The target was cytidine deaminase from Podoplea: MSEAQDISSLPEEDQDLCLKSMEMRESAYCPYSKFSVGAALRCSDNSIVGGCNVENASYGLCICAERTAFVSAIASGQTEFKSIAVSADLKKDEFASPCGACRQFMAEFHPSLPIFLVRPDGKVKKTDLSKLLPLAFSPKSISLPF

The starting design was an antibody Fv: VH: QVQLQESGPGLVAPSQSLSITCTVSGFFSYDDKENWVRQPPGKGLEWLGMIYYLGLTHYNSALKSRLSISKDNSKSQVFLKMNSLHTDDTARYYCARSDNNKFDYWGQGTTLTVSS VL: DIVLTQSPASLSASVGETVTITCRASGNVVGKLAWYQQKQGKSPQLLVYYADDLADGVPSRFSGSGSGTQYSLKINSLQPDDFGSYYCQHIFRGPYTFGGGTKLEIK

Predicted starting complex, target first:
Amino acid sequence: MSEAQDISSLPEEDQDLCLKSMEMRESAYCPYSKFSVGAALRCSDNSIVGGCNVENASYGLCICAERTAFVSAIASGQTEFKSIAVSADLKKDEFASPCGACRQFMAEFHPSLPIFLVRPDGKVKKTDLSKLLPLAFSPKSISLPF
Amino acid sequence: QVQLQESGPGLVAPSQSLSITCTVSGFFSYDDKENWVRQPPGKGLEWLGMIYYLGLTHYNSALKSRLSISKDNSKSQVFLKMNSLHTDDTARYYCARSDNNKFDYWGQGTTLTVSS
Amino acid sequence: DIVLTQSPASLSASVGETVTITCRASGNVVGKLAWYQQKQGKSPQLLVYYADDLADGVPSRFSGSGSGTQYSLKINSLQPDDFGSYYCQHIFRGPYTFGGGTKLEIK
Repeated sequence: MSEAQDISSLPEEDQDLCLKSMEMRESAYCPYSKFSVGAALRCSDNSIVGGCNVENASYGLCICAERTAFVSAIASGQTEFKSIAVSADLKKDEFASPCGACRQFMAEFHPSLPIFLVRPDGKVKKTDLSKLLPLAFSPKSISLPF
Repeated sequence: QVQLQESGPGLVAPSQSLSITCTVSGFFSYDDKENWVRQPPGKGLEWLGMIYYLGLTHYNSALKSRLSISKDNSKSQVFLKMNSLHTDDTARYYCARSDNNKFDYWGQGTTLTVSS
Repeated sequence: DIVLTQSPASLSASVGETVTITCRASGNVVGKLAWYQQKQGKSPQLLVYYADDLADGVPSRFSGSGSGTQYSLKINSLQPDDFGSYYCQHIFRGPYTFGGGTKLEIK
């Protein structure tokens, strides 16, 4: 996990990814919590697919921004991914990291996916999925002998 | 405290271009947007477009081909350019700051008259 | 683009009365609906955001409500200083369109 840095210090393509994640927050469907999250997924062809959280009155049916981005990308024919940016506004100077369900979901496609955690003040923290979900359950896990 | 002040040319001839400046002071976040809104005399408010701190822009779809919003963060200034002016573009032009939920800070506005 | 239809377009009421202004959206704005007051010759002032949250310094006699496509602004115990124009606005995905306005005149 890297130290926090300013978005403007990132390579231009990573800046674009982070800004897209911030833009996607305004598409969030979050009438119950009023807490918006945005995500931007970099596909192997360098295209960006956005996602935002979608709440439901039955909270168990809510879908996070990261999963929204992945399902949208898969539905459009993308199968390999380079990185993801996630943007949320927490009350303190903290970085919002993916929840455990989102970490496991992402691990299916890229166990070491590079992740940018984006704050509204323009600070970014770089990490990857292997640090957030060590020893993740994966397709290889289900092929183990019993 | 956030404060916004517009400045512009006041009077412009048809078919020419408009340039209005919004000078912003006070604290801001990368998530905040600077917006342009206009109000023709005796009429309602019309949103024109916005710019994020880092330069991402969105525009009113009907006016998109004539609008350009840019900024200079070192001078705390946001710029509205509008090409091919018509007399219908006569209005008071406001800049306003928004977060994802509200426009909570407005400038005083500056009047543009488009007349030959 | 989402069109906001305010009603009534104009309204006269006496001091002390309660008035309600409505705003109907052509599509779901997910509660991201704000209300502004504008007095003659002045900039708009935020009253309510996210349907029912009062802006700082706004008297509690103002209240907002609604969800989906239907929203209202209620002003209890109308004061002389409340006359002017009122606008609703959505900020759920751009363009951030405004309603046509309601002119409130005090009898």

Every structure and binding effect described here was computed, and none was measured. The prefixes H: and L: mark the binder's heavy and light chains, and unprefixed residues belong to the target. Numbering runs sequentially along each chain and follows no antibody scheme.

The site comprised a helix bearing L19, M22, R25, E26 and S27, the following loop from A28 to K34, and a separate stretch around P120. In the starting design, CDR-H1 lay against P120 and reached R25, while CDR-H2 and CDR-L3 met the helix. CDR-L1 and CDR-L2 covered the loop, where L:D52 and L:D53 paired with K34.

The first candidate changed Y to H at position H:52, which, per the model, probably left recognition of the target intact. The CDR-H2 tyrosine had hydrogen-bonded to E26, whereas the shorter histidine found no lasting partner. The backbone bond from H:D31 to P120 and the hydrogen bond from H:H58 to E23 also disappeared, suggesting that these bonds were dispensable. The starting design was kept.

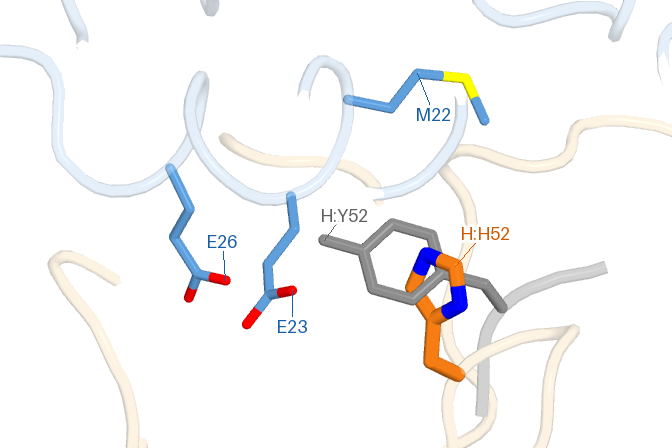
Y to H at position H:52 near target M22, E23 and E26, with the old side chain gray, the new one orange and target residues blue. Throughout, dashed lines are the polar contacts of just the one model drawn; the text follows the consensus of the predictions, so the two can differ.

D to L at position H:31 with G to K at position L:31 gave far weaker predicted binding than the best design so far. H:D31 had formed a salt bridge with R25 and lain against P120, while L:G31 had no stable contact. The candidate could not be placed reliably and was dropped. Removing the charge opposite R25 was a plausible cause, but so was crowding CDR-L1 with a long lysine.

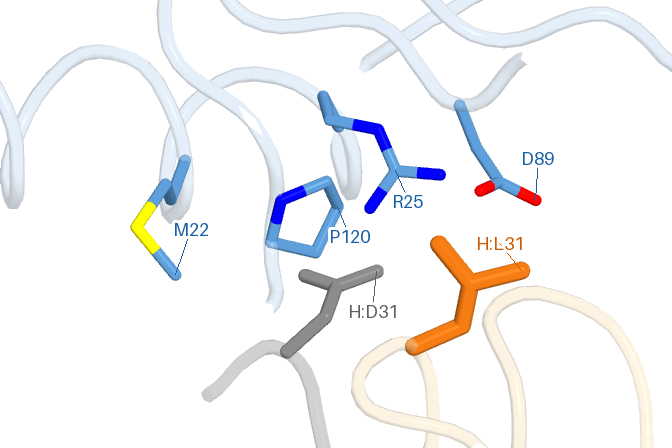
D to L at position H:31, with target M22, R25, D89 and P120.

With Y to W at position H:30, the modelled complex seemed much more loosely bound. This CDR-H1 tyrosine had hydrogen-bonded to D6, rested against D121 and G122, and paired its backbone with that of P120. No convincing arrangement emerged for tryptophan, whose larger ring may not have fitted where the two backbones met. Tyrosine stayed.

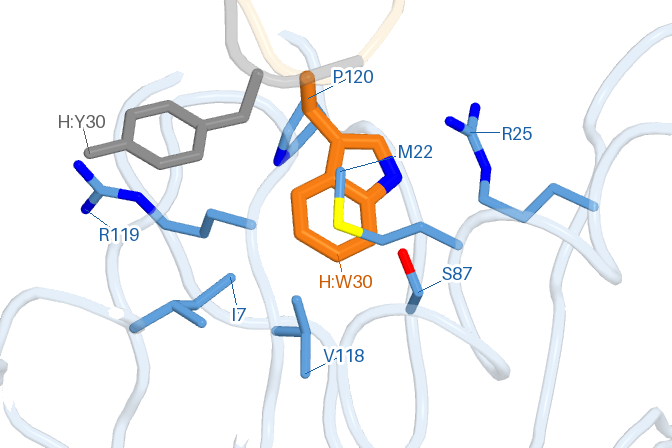
Y to W at position H:30, overlaid on the earlier design's pose, with target I7, M22, R25 and P120.

Given V to I at position L:30 and R to S at position L:93, the next candidate was expected to fall far short of the best design so far in binding. The CDR-L1 valine had touched Y29, and the CDR-L3 arginine had lain against S27 and hydrogen-bonded to it. The new binding geometry was uncertain, so extra bulk beside Y29 and lost reach toward S27 both remained possible explanations. Neither change was kept.

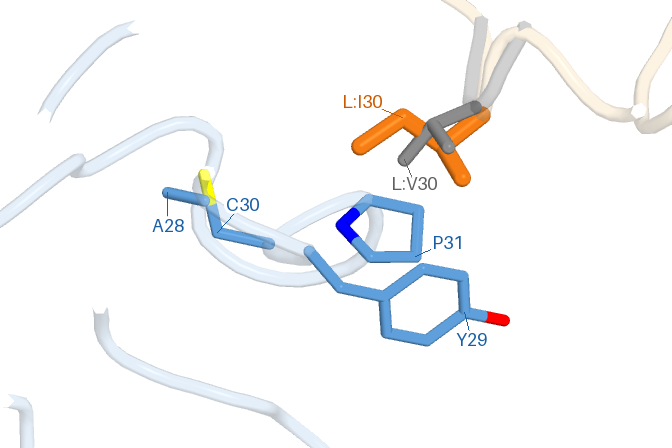
V to I at position L:30, superimposed on the earlier design's pose, with target A28, Y29, C30 and P31.

For S to G at position H:29 with Y to N at position L:96, affinity was estimated to be close to that of the best design so far. The serine's hydrogen bond to the P120 backbone and the tyrosine's to E26 were both lost, and neither replacement engaged the target. A new contact between H:D31 and M22 may have compensated, or the lost bonds may have offered little over bonds to water. The changes were not adopted.

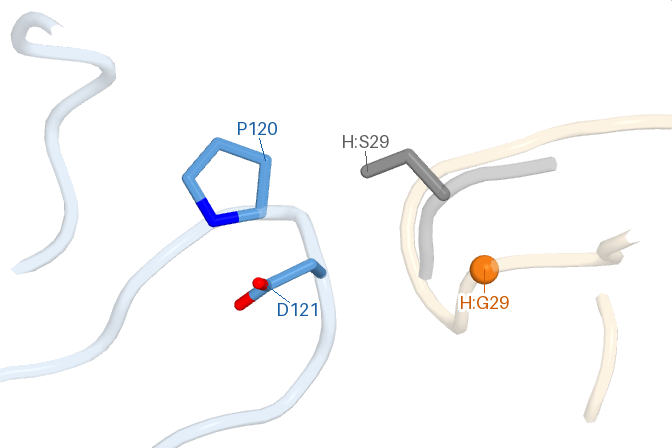
S to G at position H:29, with target P120 and D121.

According to the model, N to E at position H:100 together with F to W at position L:92 probably made little difference to recognition. In CDR-H3, asparagine had only grazed R25 and S36, while glutamate made a salt bridge to the former and a hydrogen bond to the latter. H:D31 also gained contact with M22. In CDR-L3, however, phenylalanine's packing against S27 gave way to glancing tryptophan contacts with E26, S27 and A28. The added bonds brought no net advantage, and the starting design remained.

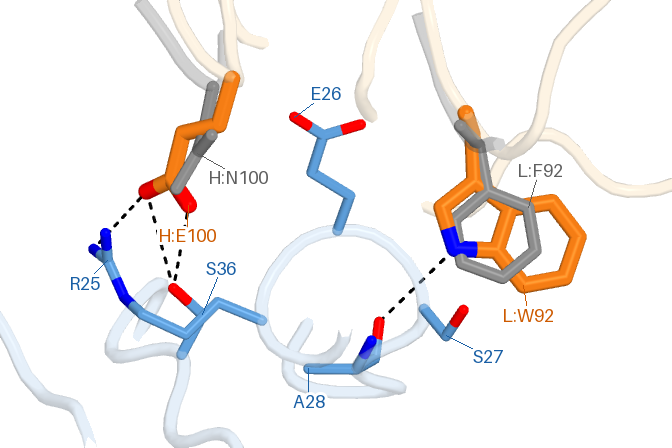
N to E at position H:100 and F to W at position L:92, with target R25, E26, S27, A28 and S36.

N to H at position H:100 with Y to E at position L:50 was computed to bind more weakly than the best design so far. The asparagine had been marginal, but L:Y50 in CDR-L2 had hydrogen-bonded to the C30 backbone and held K34 through both packing and a backbone bond. Glutamate might seem a natural partner for lysine, yet it lacks a ring to lie along that side chain. This explanation stayed tentative, since the changes came together and the new pose was unreliable. Both were discarded.

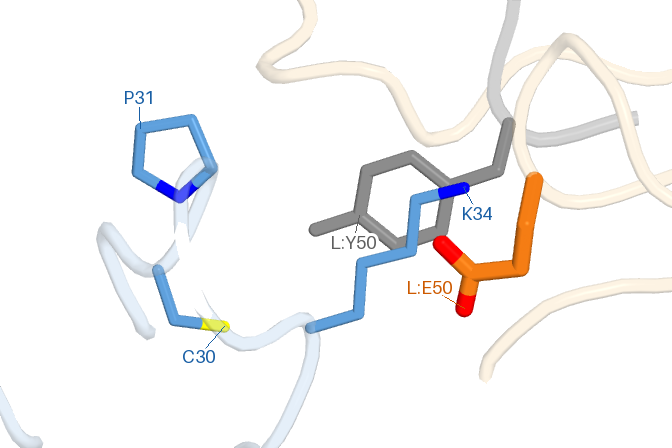
Y to E at position L:50, with target C30, P31 and K34.

With D to F at position L:53, the predicted complex appeared far more loosely bound. The aspartate had formed a salt bridge with K34, which phenylalanine cannot do, and the candidate had no well-defined position on the target. Although L:D52 was still present, it apparently could not make up for the loss. The aspartate was retained.

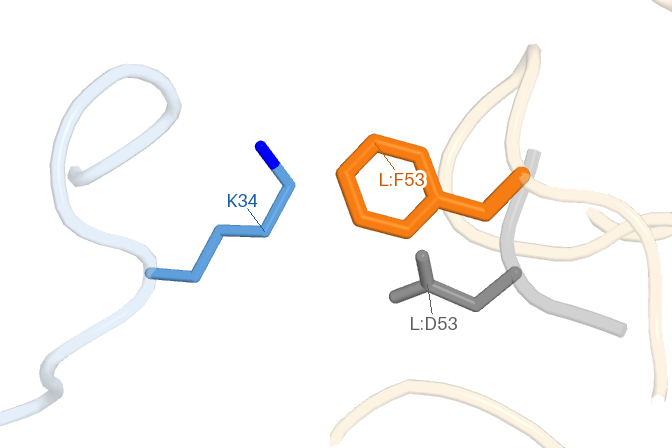
D to F at position L:53, with target K34.

Given V to A at position L:30 and Y to G at position L:50, binding was expected to fall short of the best design so far. Both changes removed side-chain surface that had covered the target loop, valine at Y29 and tyrosine at C30 and K34. No trustworthy pose resulted. Lost packing or the added flexibility of glycine could have been responsible, and the pair was set aside.

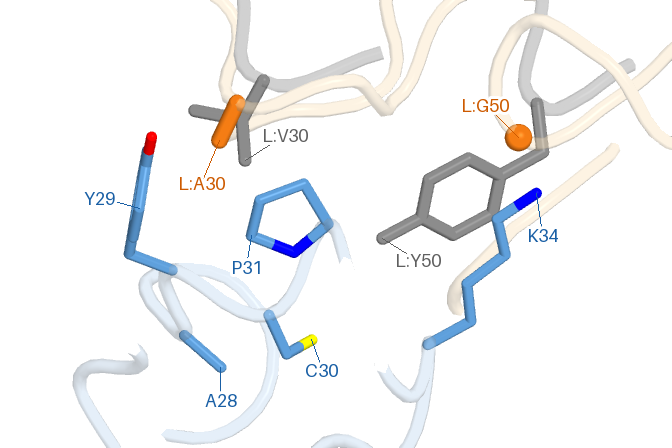
V to A at position L:30 and Y to G at position L:50, with target Y29, C30, P31 and K34.

The candidate carrying N to S at position H:100 and Y to F at position L:96 had a lower estimated affinity than the best design so far. Serine, like asparagine, only skimmed the target, and phenylalanine lacked the hydroxyl that had bonded to E26. That bond had been lost without a net penalty in the L:N96 candidate, so the contacts did not fully explain this result. Neither change went forward.

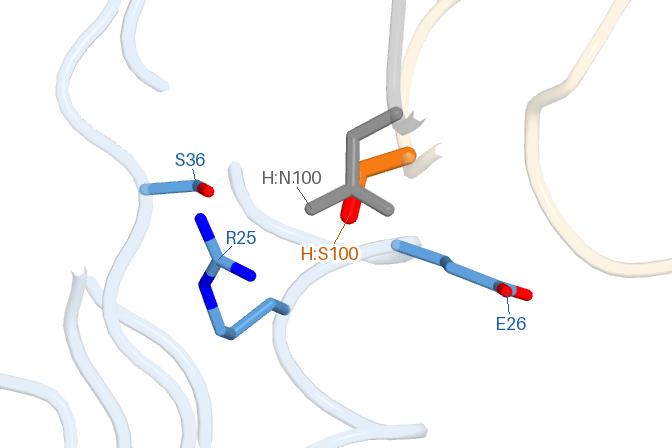
N to S at position H:100, with target R25, E26 and S36.

Per the model, Y to L at position H:52 with R to L at position L:93 probably enhanced recognition of the target. L:L93 gave up arginine's hydrogen bond but packed against E26 as well as S27, and H:Y30 gained contact with L19. H:L52 made no steady contact, and the same bonds to E26, E23 and P120 vanished as with histidine there. Closer nonpolar packing on the helix may have outweighed those losses, though neither change could be credited alone. This candidate became the best design so far.

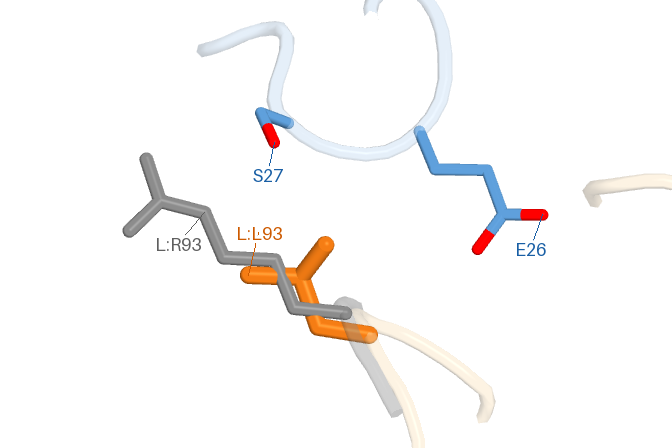
R to L at position L:93, with target E26 and S27.

Against that design, I to L at position L:91 with F to W at position L:92 gave stronger predicted binding. Neither residue at L:91 held the target, so any effect there was presumably indirect, perhaps through the shape of CDR-L3. The broader tryptophan ring extended the packing from S27 to A28. It had merely brushed these residues when tried earlier, which suggested that its fit depended on its neighbours. Both changes were carried forward.

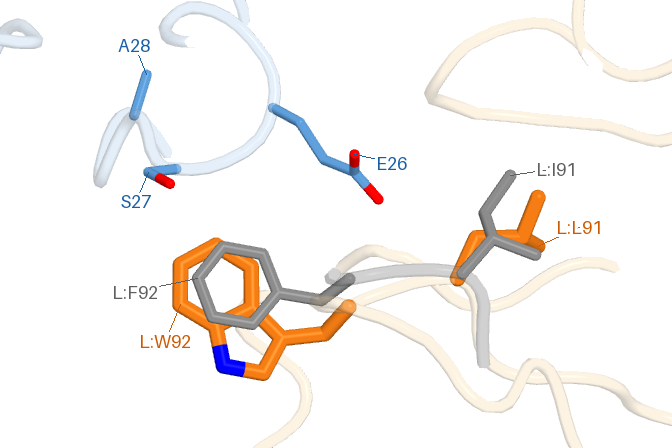
I to L at position L:91 and F to W at position L:92, with target E26, S27 and A28.

With N to E at position H:100, now made alone, the computed complex seemed much more loosely bound. In this background the asparagine had rested against E26. Glutamate again bonded to R25 and S36, and H:Y30 gained a hydrogen bond to D6, but L:L93 lost its contact with E26. Disturbed packing and an extra negative charge near E26 may have cost more than the new bonds returned. Asparagine was kept.

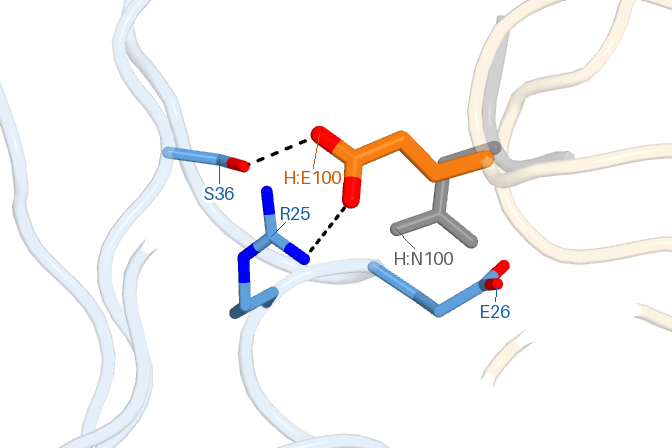
N to E at position H:100, with target R25, E26 and S36.

Given L to T at position H:54, the candidate was expected to surpass the best design so far in binding the target. Both side chains sat against L19, so the contacts did not account for the gain. The smaller, partly polar threonine may have suited this CDR-H2 position while still offering L19 a methyl group. The change was adopted.

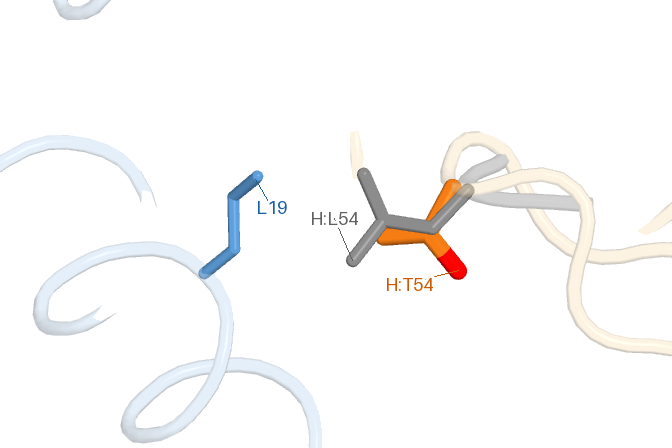
L to T at position H:54, with target L19.

After D to E at position L:53, estimated affinity was close to that of the best design so far. Glutamate preserved the salt bridge to K34 and added some packing against it. Taken with the phenylalanine result, this suggested that negative charge mattered here more than exact length. The design kept its aspartate.

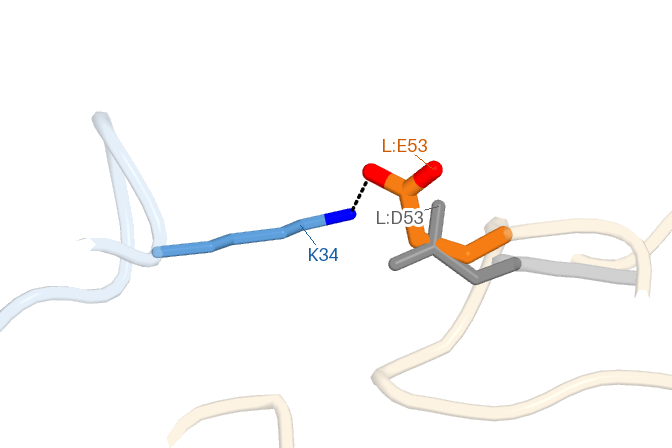
D to E at position L:53, with target K34.

In the model, K to I at position H:33 with G to K at position L:31 probably impaired recognition severely. H:K33 in CDR-H1 had formed a salt bridge with E26 in the best design so far, whereas L:G31 had no regular partner. The candidate could not be positioned with confidence and was rejected. Losing the bridge was a reasonable explanation, but lysine at L:31 had also featured in an earlier large loss and could have contributed to both.

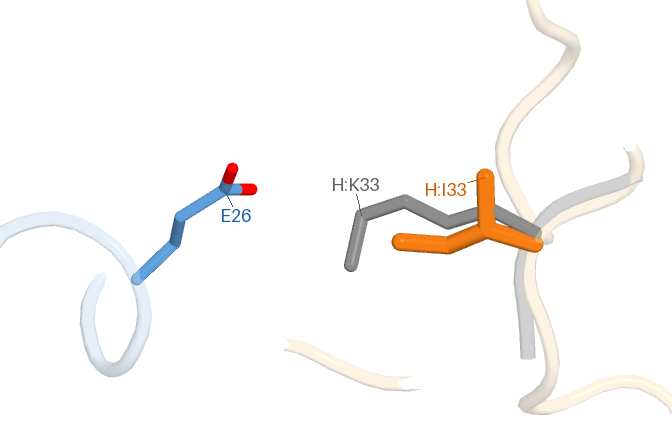
K to I at position H:33, overlaid on the earlier design's pose, with target E26.

L to P at position L:93 was predicted to bind far more weakly than the best design so far. Leucine's contacts with E26 and S27 disappeared, and neighbouring L:W92 came away from S27 and A28. Proline restricts the backbone, so it probably reshaped CDR-L3 as well as shortening its reach. Leucine stayed.

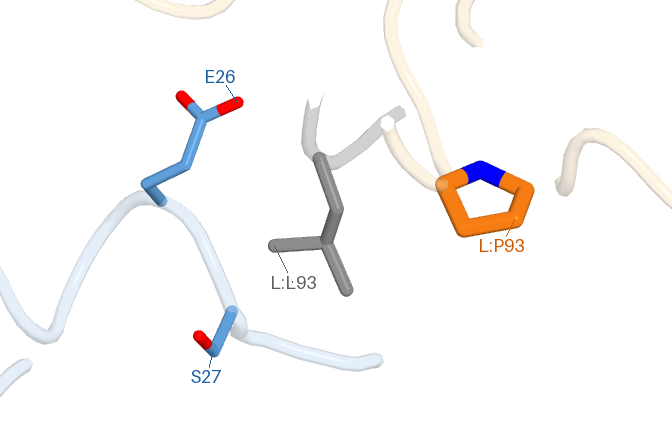
L to P at position L:93, with target E26 and S27.

The best design overall was: VH: QVQLQESGPGLVAPSQSLSITCTVSGFFSYDDKENWVRQPPGKGLEWLGMILYTGLTHYNSALKSRLSISKDNSKSQVFLKMNSLHTDDTARYYCARSDNNKFDYWGQGTTLTVSS VL: DIVLTQSPASLSASVGETVTITCRASGNVVGKLAWYQQKQGKSPQLLVYYADDLADGVPSRFSGSGSGTQYSLKINSLQPDDFGSYYCQHLWLGPYTFGGGTKLEIK

It carried Y to L at position H:52, L to T at position H:54, I to L at position L:91, F to W at position L:92 and R to L at position L:93. Its predicted binding was far better than that of the starting design, with moderate confidence in the modelled interface.

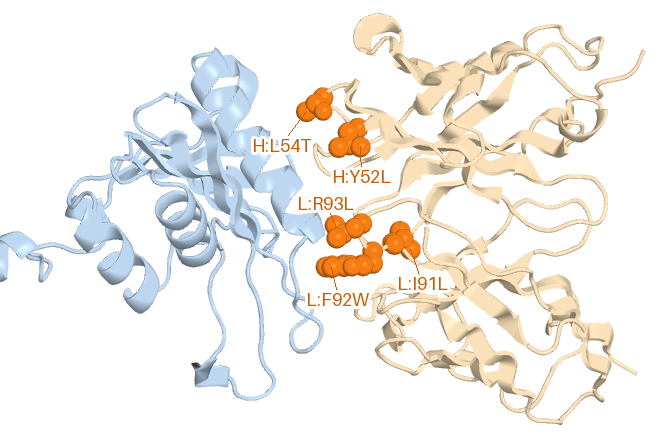
The whole final complex, with the target pale blue, the binder pale orange and side chains that differ from the start shown as orange spheres.

The predictions favored a binder that matched the site's charges: H:D31 opposite R25, H:K33 opposite E26, and acidic residues at L:52 and L:53 opposite K34. Of these positions, only L:53 was changed alone, and it accepted either aspartate or glutamate. Packing came from tyrosine at H:30 between the helix and the P120 stretch, valine at L:30 against Y29 and P31, and tyrosine at L:50 along K34. Along the helix, the predictions preferred threonine at H:54 beside L19, and a hydrophobic CDR-L3 in which L:W92 and L:L93, accompanied by L:L91, covered E26 to A28. The hydrogen bonds from H:29, H:52 and L:96 appeared more expendable.

The predictions disfavored tryptophan at H:30, phenylalanine at L:53, proline at L:93 and, alongside the revised CDR-L3, glutamate at H:100 despite its salt bridge. On the weaker evidence of paired changes, they also argued against lysine at L:31 and against replacing L:V30 or L:Y50.